Substitutions in a nanobody against a fungal EthD domain

The target is an EthD domain-containing protein from Pleosporales.

Target sequence: MTTTPAKPGVIVTVLYKRTPNLHFNLSYYLSHHFPLAKKLWEPHGMTDGYMVVPKPDSEFAYTVTMHWKDIQAWEEATGDQEEMAELTGDVKNFTNEMPVFVVGNVVS

Starting nanobody, numbered sequentially along the chain: QVQLVESGGGLVQVGGSLRLSCVVSGSQFSNMHVGWYRQAPGKRREMVADITSYGRAKYAGSVKGRFTISRDNAKKTSYLQMNNVKPEDTGVYYCRLGLLFDYWGQGTQVTVSS

Computed backbone of the complex, before any changes:
């Protein structure tokens, strides 16, 4: 019986900066956007996702950490133009800020 | 904010070569897919080539073997090398940069003459 989840090959971190004019509808994100992203991306190899609310004094208001099987899975998912259009078309429903992405291979 | 500027377009003779450049301002170029699209008057915009953030390229069948897409992440630049051009390659060429948000340049005109 497996008791340890498989280590991801790639971690993607999405960062929303804390700006004076930030609008971010967390309730909508959790009830609509996050389930949509899981539905579209899990078949391509997203294995986990975490929405995080950092401390109030952090320069980031929200972060999302996603575990992916490997880089090919990430590139396949984000290269699907119809699925990405659905995801990007929903962004305006929860935020007015463009996030920063950090994409990296797991090395330990 | 992200801005894309295409350059390198112009007049080129049938069978000739041309190299287009797309220079991107912004911090996220290396994580994004880059595409080149073209549009002739009265026709819809069509994909010509794209390249993933880790360098995997795809081409439309009409340009395969003649065009090469590349990227230089350090310079935040994508190139489209157009060889053995044909009259049907005439059009406005647009650079597309996409992940969560699609960004498009204003386009650069390529005109193939005989």
């Amino acid at each position: 019986m497996t008791t340890t989840p498989a280590k991801p090959g790639v971690i993607v971190t999405v960062l929303y900066k804390r700006t004076p004019n930030l609008h971010f509808n967390l309730s909508y994100y959790l009830s609509h956007h996050f389930p949509l992203a899981k539905k579209l991306w899990e078949p391509h190899g997203m294995t986990d996702g975490y929405m995080v609310v950092p401390k109030p004094d952090s320069e980031f208001a929200y972060t999302v950490t996603m575990h992916w099987k490997d880089i090919q899975a990430w590139e396949e998912a984000t290269g699907d133009q119809e699925e990405m259009a659905e995801l990007t078309g929903d962004v305006k429903n929860f935020t007015n800020e463009m996030p920063v992405f950090v994409v990296g291979n797991v090395v330990s | 904010q992200v801005q894309l500027v295409e350059s390198g377009g112009g007049l080129v003779q049938v069978g000739g070569s041309l190299r287009l450049s797309c220079v991107v301002s912004g911090s996220q170029f290396s994580n994004m897919h880059v595409g080149w699209y073209r549009q002739a008057p009265g026709k819809r915009r069509e994909m010509v080539a794209d390249i993933t953030s880790y360098g995997r390229a795809k081409y439309a069948g009409s340009v395969k073997g003649r065009f090469t897409i590349s990227r230089d992440n350090a310079k935040k630049t994508s190139y489209l090398q157009m060889n053995n051009v044909k009259p049907e390659d005439t059009g406005v060429y647009y650079c597309r940069l996409g992940l969560l948000f699609d960004y498009w340049g204003q386009g650069t005109q390529v005109t193939v003459s005989s």

All structures and binding outcomes here are computed predictions, not measurements.

Trial 1 makes Q28→M in CDR1 and F101→M in CDR3, and the predicted effect on binding is detrimental. Neither this variant nor the start docks convincingly, so contacts cannot explain the loss. The start remains the running best.

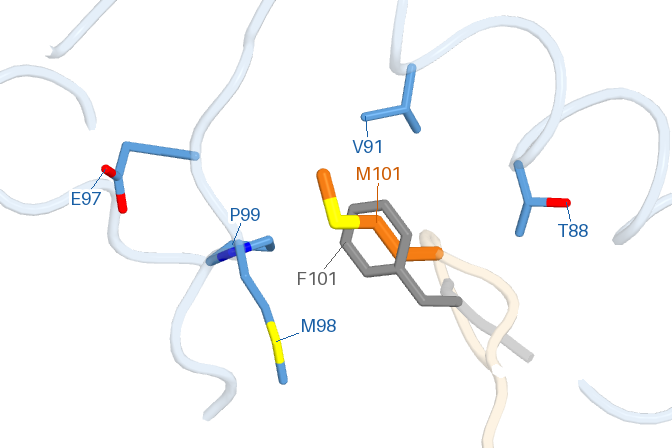
Binder F101→M near target V91, M98 and P99, with the old side chain gray, the new one orange and target residues blue. Here and below, any dashes link polar atoms that lie close in one sampled model; only those that persist from model to model count as bonds in the text.

In trial 2, if the binder takes on F101→S alone, its engagement will likely be impaired. A small polar group replaces the aromatic ring, but there is still no reliable pose to interpret. The substitution is dropped.

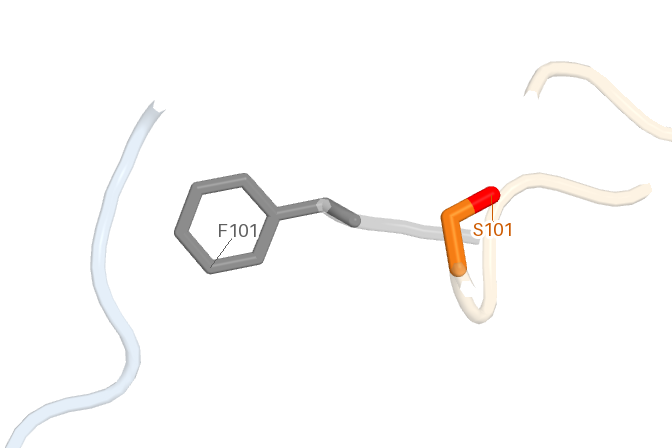
Binder F101→S, with the old binder laid onto the new pose and no target residue close enough to draw.

Trial 3 changes CDR2 by S53→G, and a large predicted enhancement follows. The binder now has a credible pose, with G53 just grazing target E75. Glycine may let the loop adopt a shape or a close approach that serine hinders. This becomes the running best.

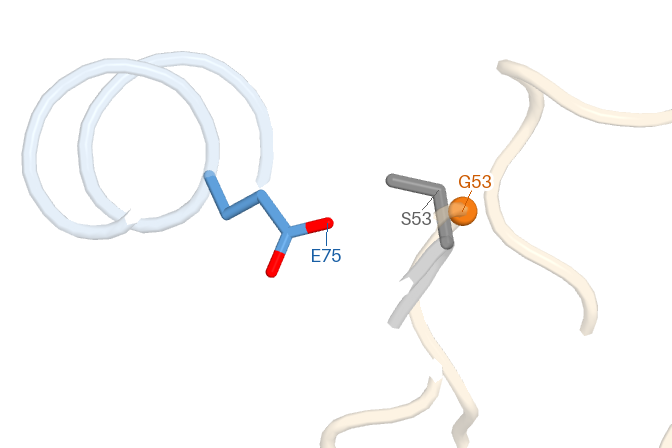
Binder S53→G beside target E75.

For trial 4, Y54→H with L100→F, the prediction is weaker binding than the running best. Binder Y54 lies against target I71, E75 and V103 and hydrogen bonds to the V103 backbone. Histidine holds only E75, suggesting lost hydrophobic coverage. Binder F100 keeps target F101 but trades V91 and P99 for W41 and M84. Neither substitution is kept.

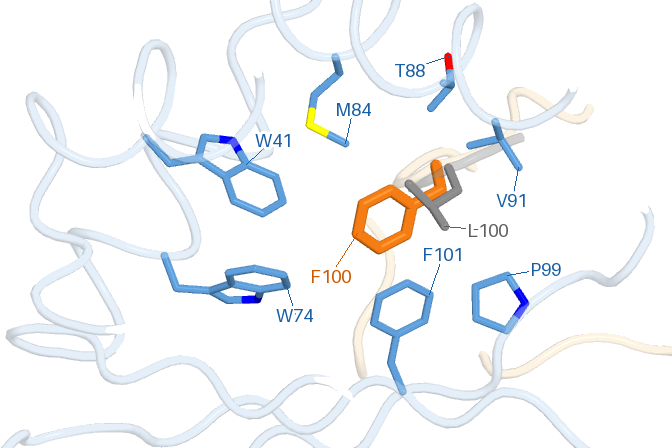
Binder L100→F among target W41, M84, V91, P99 and F101.

Trial 5 pairs Y54→N with L99→I, and the computed effect is unfavorable. Binder I99 meets the same target residues as leucine: W74, T78 and F101. Asparagine, like histidine, gives up target I71 and V103, making position 54 the likelier culprit. Both are discarded.

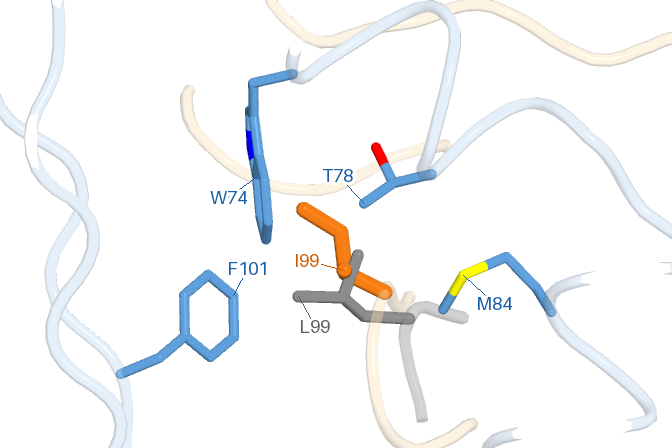
Binder L99→I near target W74, T78 and F101.

With R56→Q and R96→Y in trial 6, engagement is expected to be greatly impaired. Neutral glutamine cannot keep the salt bridge from binder R56 to target E76, and tyrosine loses R96's faint contact with target Q81. Removing positive charge probably hurts beside this acidic helix. Both arginines stay.

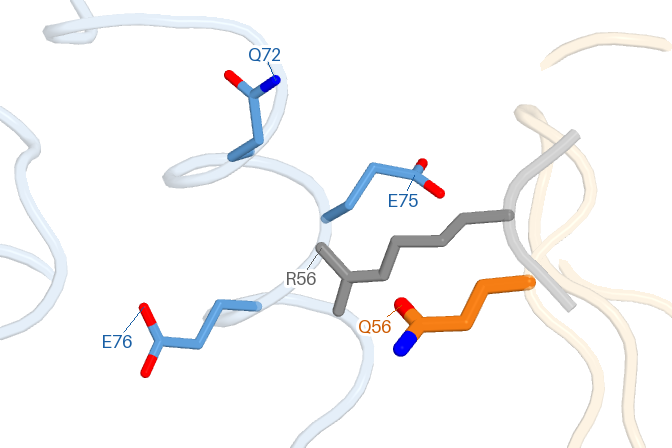
Binder R56→Q near target E75 and E76.

Trial 7 alters the binder by G53→A and F101→W, and the modelled result is impairment. Alanine still only brushes target E75. Tryptophan adds target P99 and F101 to the existing V91 and M98 contacts, while binder Y54 slips off target V103. Either added bulk could be displacing CDR2, and neither is retained.

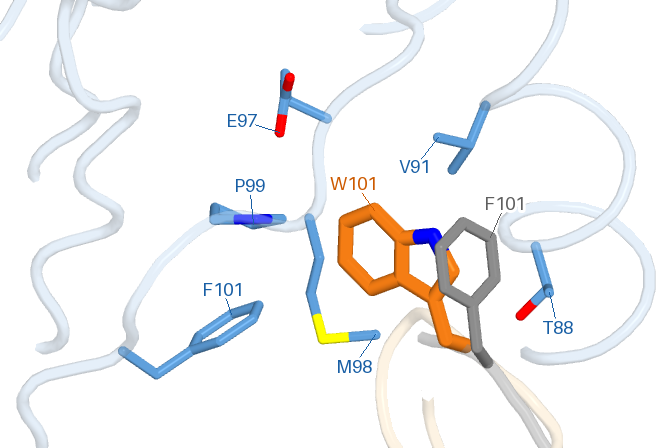
Binder F101→W near target V91, M98, P99 and F101.

For T52→G with Y54→W in trial 8, the call is improved predicted binding. Binder position 52 gives up its hydrogen bond to target E75, but the backbones of G53, G55 and R56 each gain one. W54 loses tyrosine's hydrogen bond to target V103, yet covers I71, E75 and V103 and reaches G104. Plausibly, the loop now has room to cradle the carboxylate while the larger ring buries more surface. The pair enters the running best.

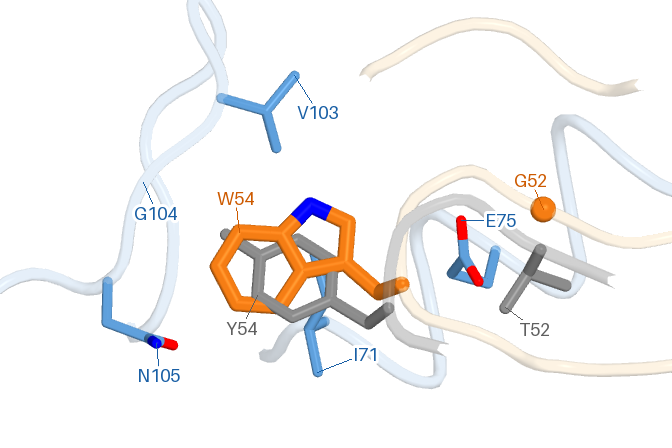
Binder Y54→W and T52→G near target I71, E75, V103 and G104.

Trial 9 introduces S27→Y and G52→Y, with a strongly detrimental predicted effect. The serine and glycine only skim target M98 and E75, respectively, yet with both tyrosines the binder has no dependable pose. Crowding at either site could be responsible. Both are dropped.

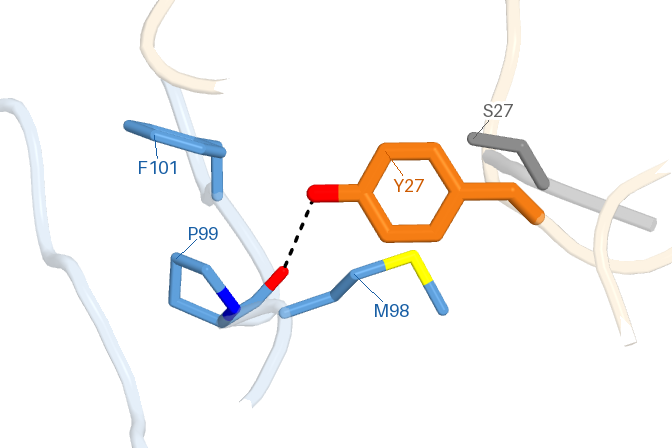
Binder S27→Y near target M98, P99 and F101.

If the binder takes only G52→Y, as in trial 10, engagement will likely be severely impaired. This substitution suffices to lose the pose. Position 52 accommodates threonine or glycine, but a ring probably obstructs the loop's approach to target E75. Glycine stays.

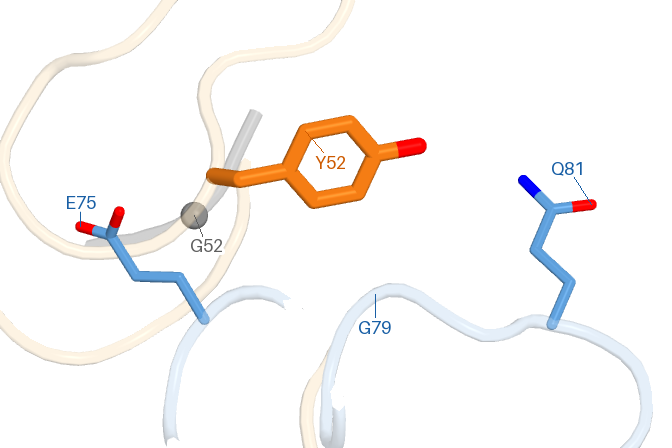
Binder G52→Y near target E75, G79 and Q81.

Trial 11 brings W54→F and F101→H, and a large predicted impairment follows. F54 keeps most of tryptophan's contacts but misses target G104. Binder F101 spans target V91 and N96 through P99, whereas histidine touches only M98, and binder L100 also loses V91. Both loops shed packing, so the blame cannot be assigned. The running best stands.

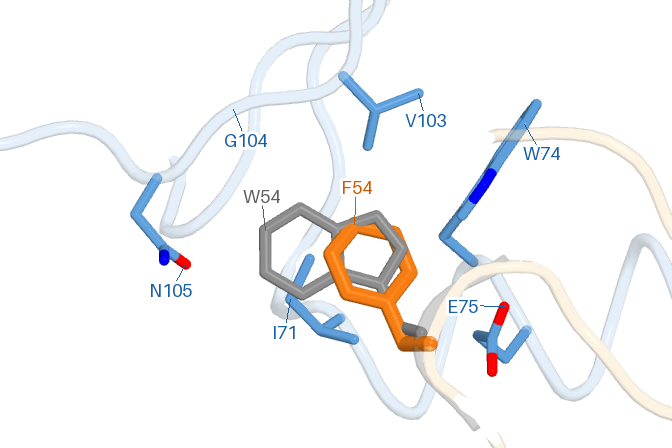
Binder W54→F near target I71, E75, V103 and G104.

Trial 12 combines G98→A and F101→S, and the prediction is stronger binding. Binder position 98 has no lasting target contact before or after. S101 retains only target M98, but binder L100 gains target M84 and L87. CDR3 may be reseating itself, perhaps stiffened by alanine. Both are carried forward, although F101→S fared worse in the undocked start, so either the background or the accompanying substitution seems to matter.

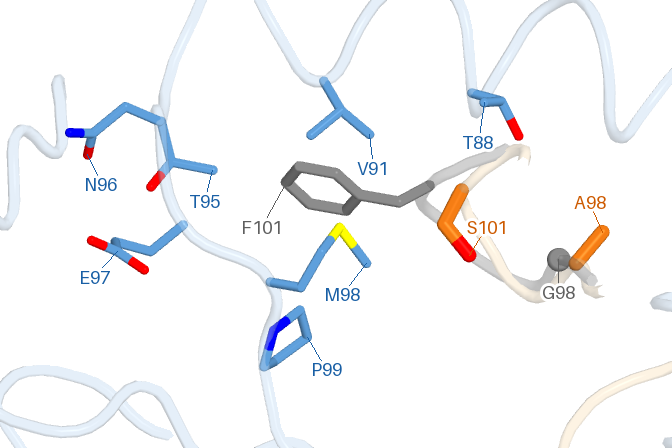
Binder F101→S and G98→A near target V91, M98 and P99.

The computed effect of D50→S with R56→E in trial 13 is heavily unfavorable. Serine loses a marginal contact with target Q81. Glutamate loses all of arginine's contacts with target E75 and E76, and binder G55 also lets go of E75. Repulsion between carboxylates is the likely cause, consistent with trial 6. The pair is rejected.

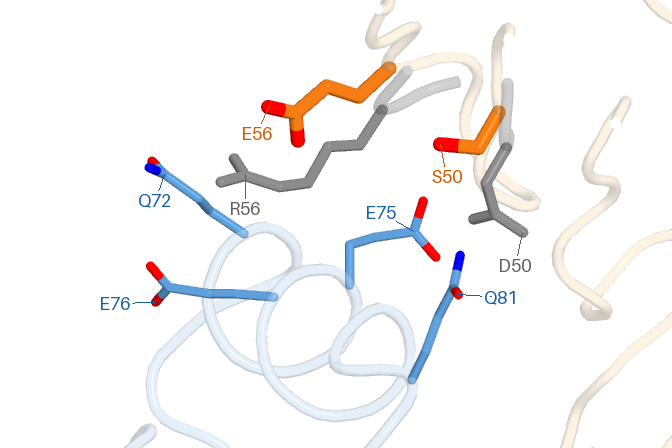
Binder R56→E and D50→S near target E75, E76 and Q81.

Given R96→L alone in trial 14, the binder is expected to engage far more weakly. R96 by now hydrogen bonds to target Q81, which leucine cannot do. Binder L100 also leaves target M84 and L87, and G55 loses its bond to E75, suggesting that this arginine steadies the wider interface. R96 stays.

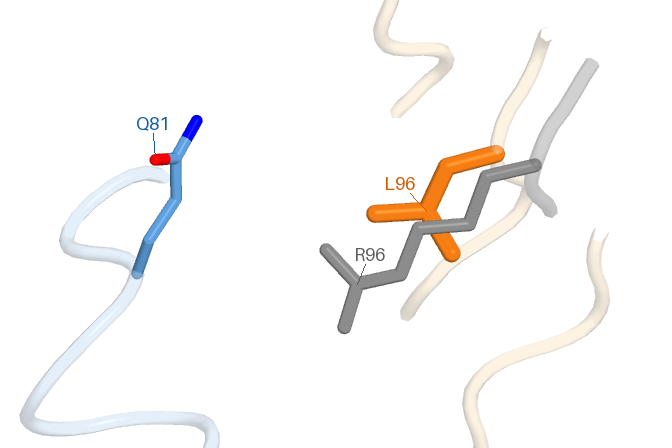
Binder R96→L beside target Q81.

Trial 15 changes the binder by W54→E and S101→F, and the modelled consequence is a large impairment. Glutamate abandons target I71 and V103 through N105, leaving an acid against E75. The restored phenylalanine spreads over target T88, V91 and E97 through P99, but evidently does not compensate. Neither is kept.

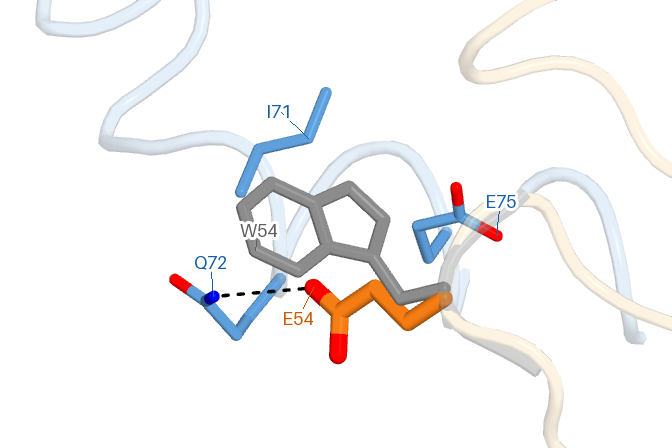
Binder W54→E near target I71, Q72 and E75, with the old binder laid onto the new pose.

For K58→Y with R96→T in trial 16, the call is much weaker predicted binding. Binder K58 and R96 hydrogen bond to the target's G79 backbone and Q81, respectively, and without them no trustworthy pose remains. Since replacing R96 alone is already costly, the lysine's share is unknown. Both basic residues stay.

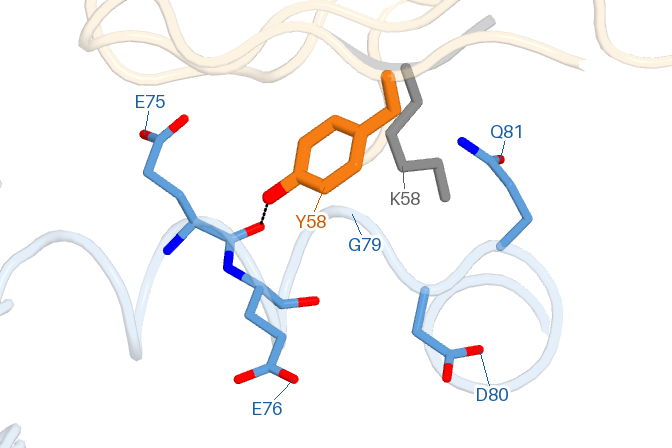
Binder K58→Y near target G79, D80 and Q81.

Trial 17 makes N31→V and A57→T, and the predicted effect is favorable. Valine gives up asparagine's hydrogen bond to the target F101 backbone and its packing against V103, and only grazes F101. Binder position 57 makes no steady contact either way, while W54 trades target G104 for W74. These contacts do not clearly explain the gain. Both substitutions are kept.

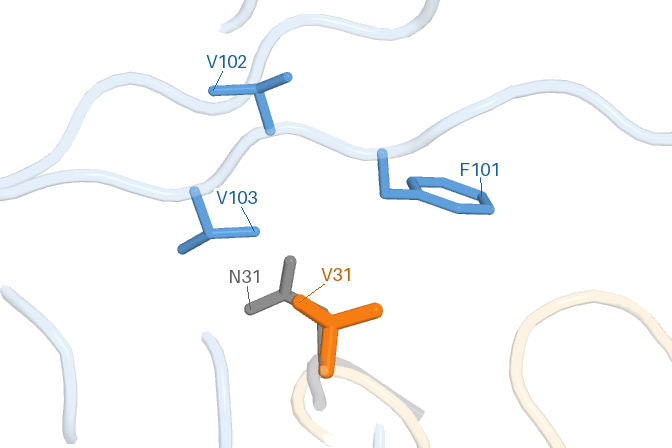
Binder N31→V near target F101, V102 and V103.

That design is the overall best, carrying N31→V, T52→G, S53→G, Y54→W, A57→T, G98→A and F101→S. It has a confidently modelled interface and is predicted to bind far better than the start.

Final sequence: QVQLVESGGGLVQVGGSLRLSCVVSGSQFSVMHVGWYRQAPGKRREMVADIGGWGRTKYAGSVKGRFTISRDNAKKTSYLQMNNVKPEDTGVYYCRLALLSDYWGQGTQVTVSS

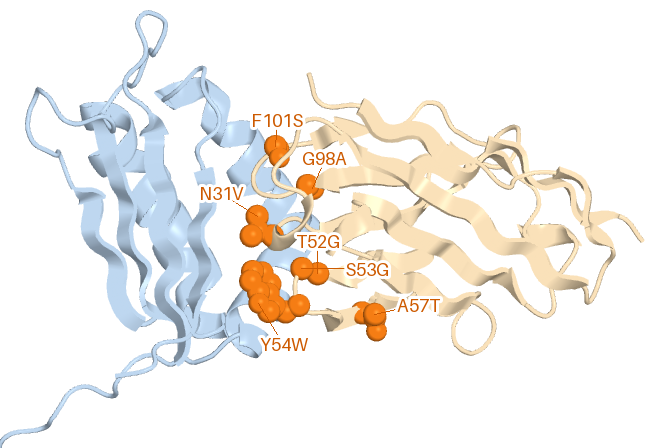
The whole final complex, with the target pale blue, the binder pale orange and side chains that differ from the start as orange spheres.

Against this target, the predictions favor a CDR2 that wraps E75 in backbone hydrogen bonds from binder positions 53 to 56, with glycines at 52 and 53. They favor a large aromatic at 54, tryptophan here, covering target I71, W74 and V103. They also favor arginine at 56 beside target E76, and arginine at 96 bonding to Q81. In the final model, binder Y37 also bonds to target Q81, K58 to the G79 backbone, H33 to T78 and Q28 to the F101 backbone, though none of these is tested alone.

In CDR3, the favored design has leucine at 99 against target W74, T78 and F101, and leucine at 100 against M84, L87 and F101. Binder position 101 can be small, at least alongside A98. The predictions argue against bulk at 52 and against losing R96. Less directly, since those substitutions come in pairs, they disfavor smaller polar or acidic residues at 54 and removing or reversing the charge at 56.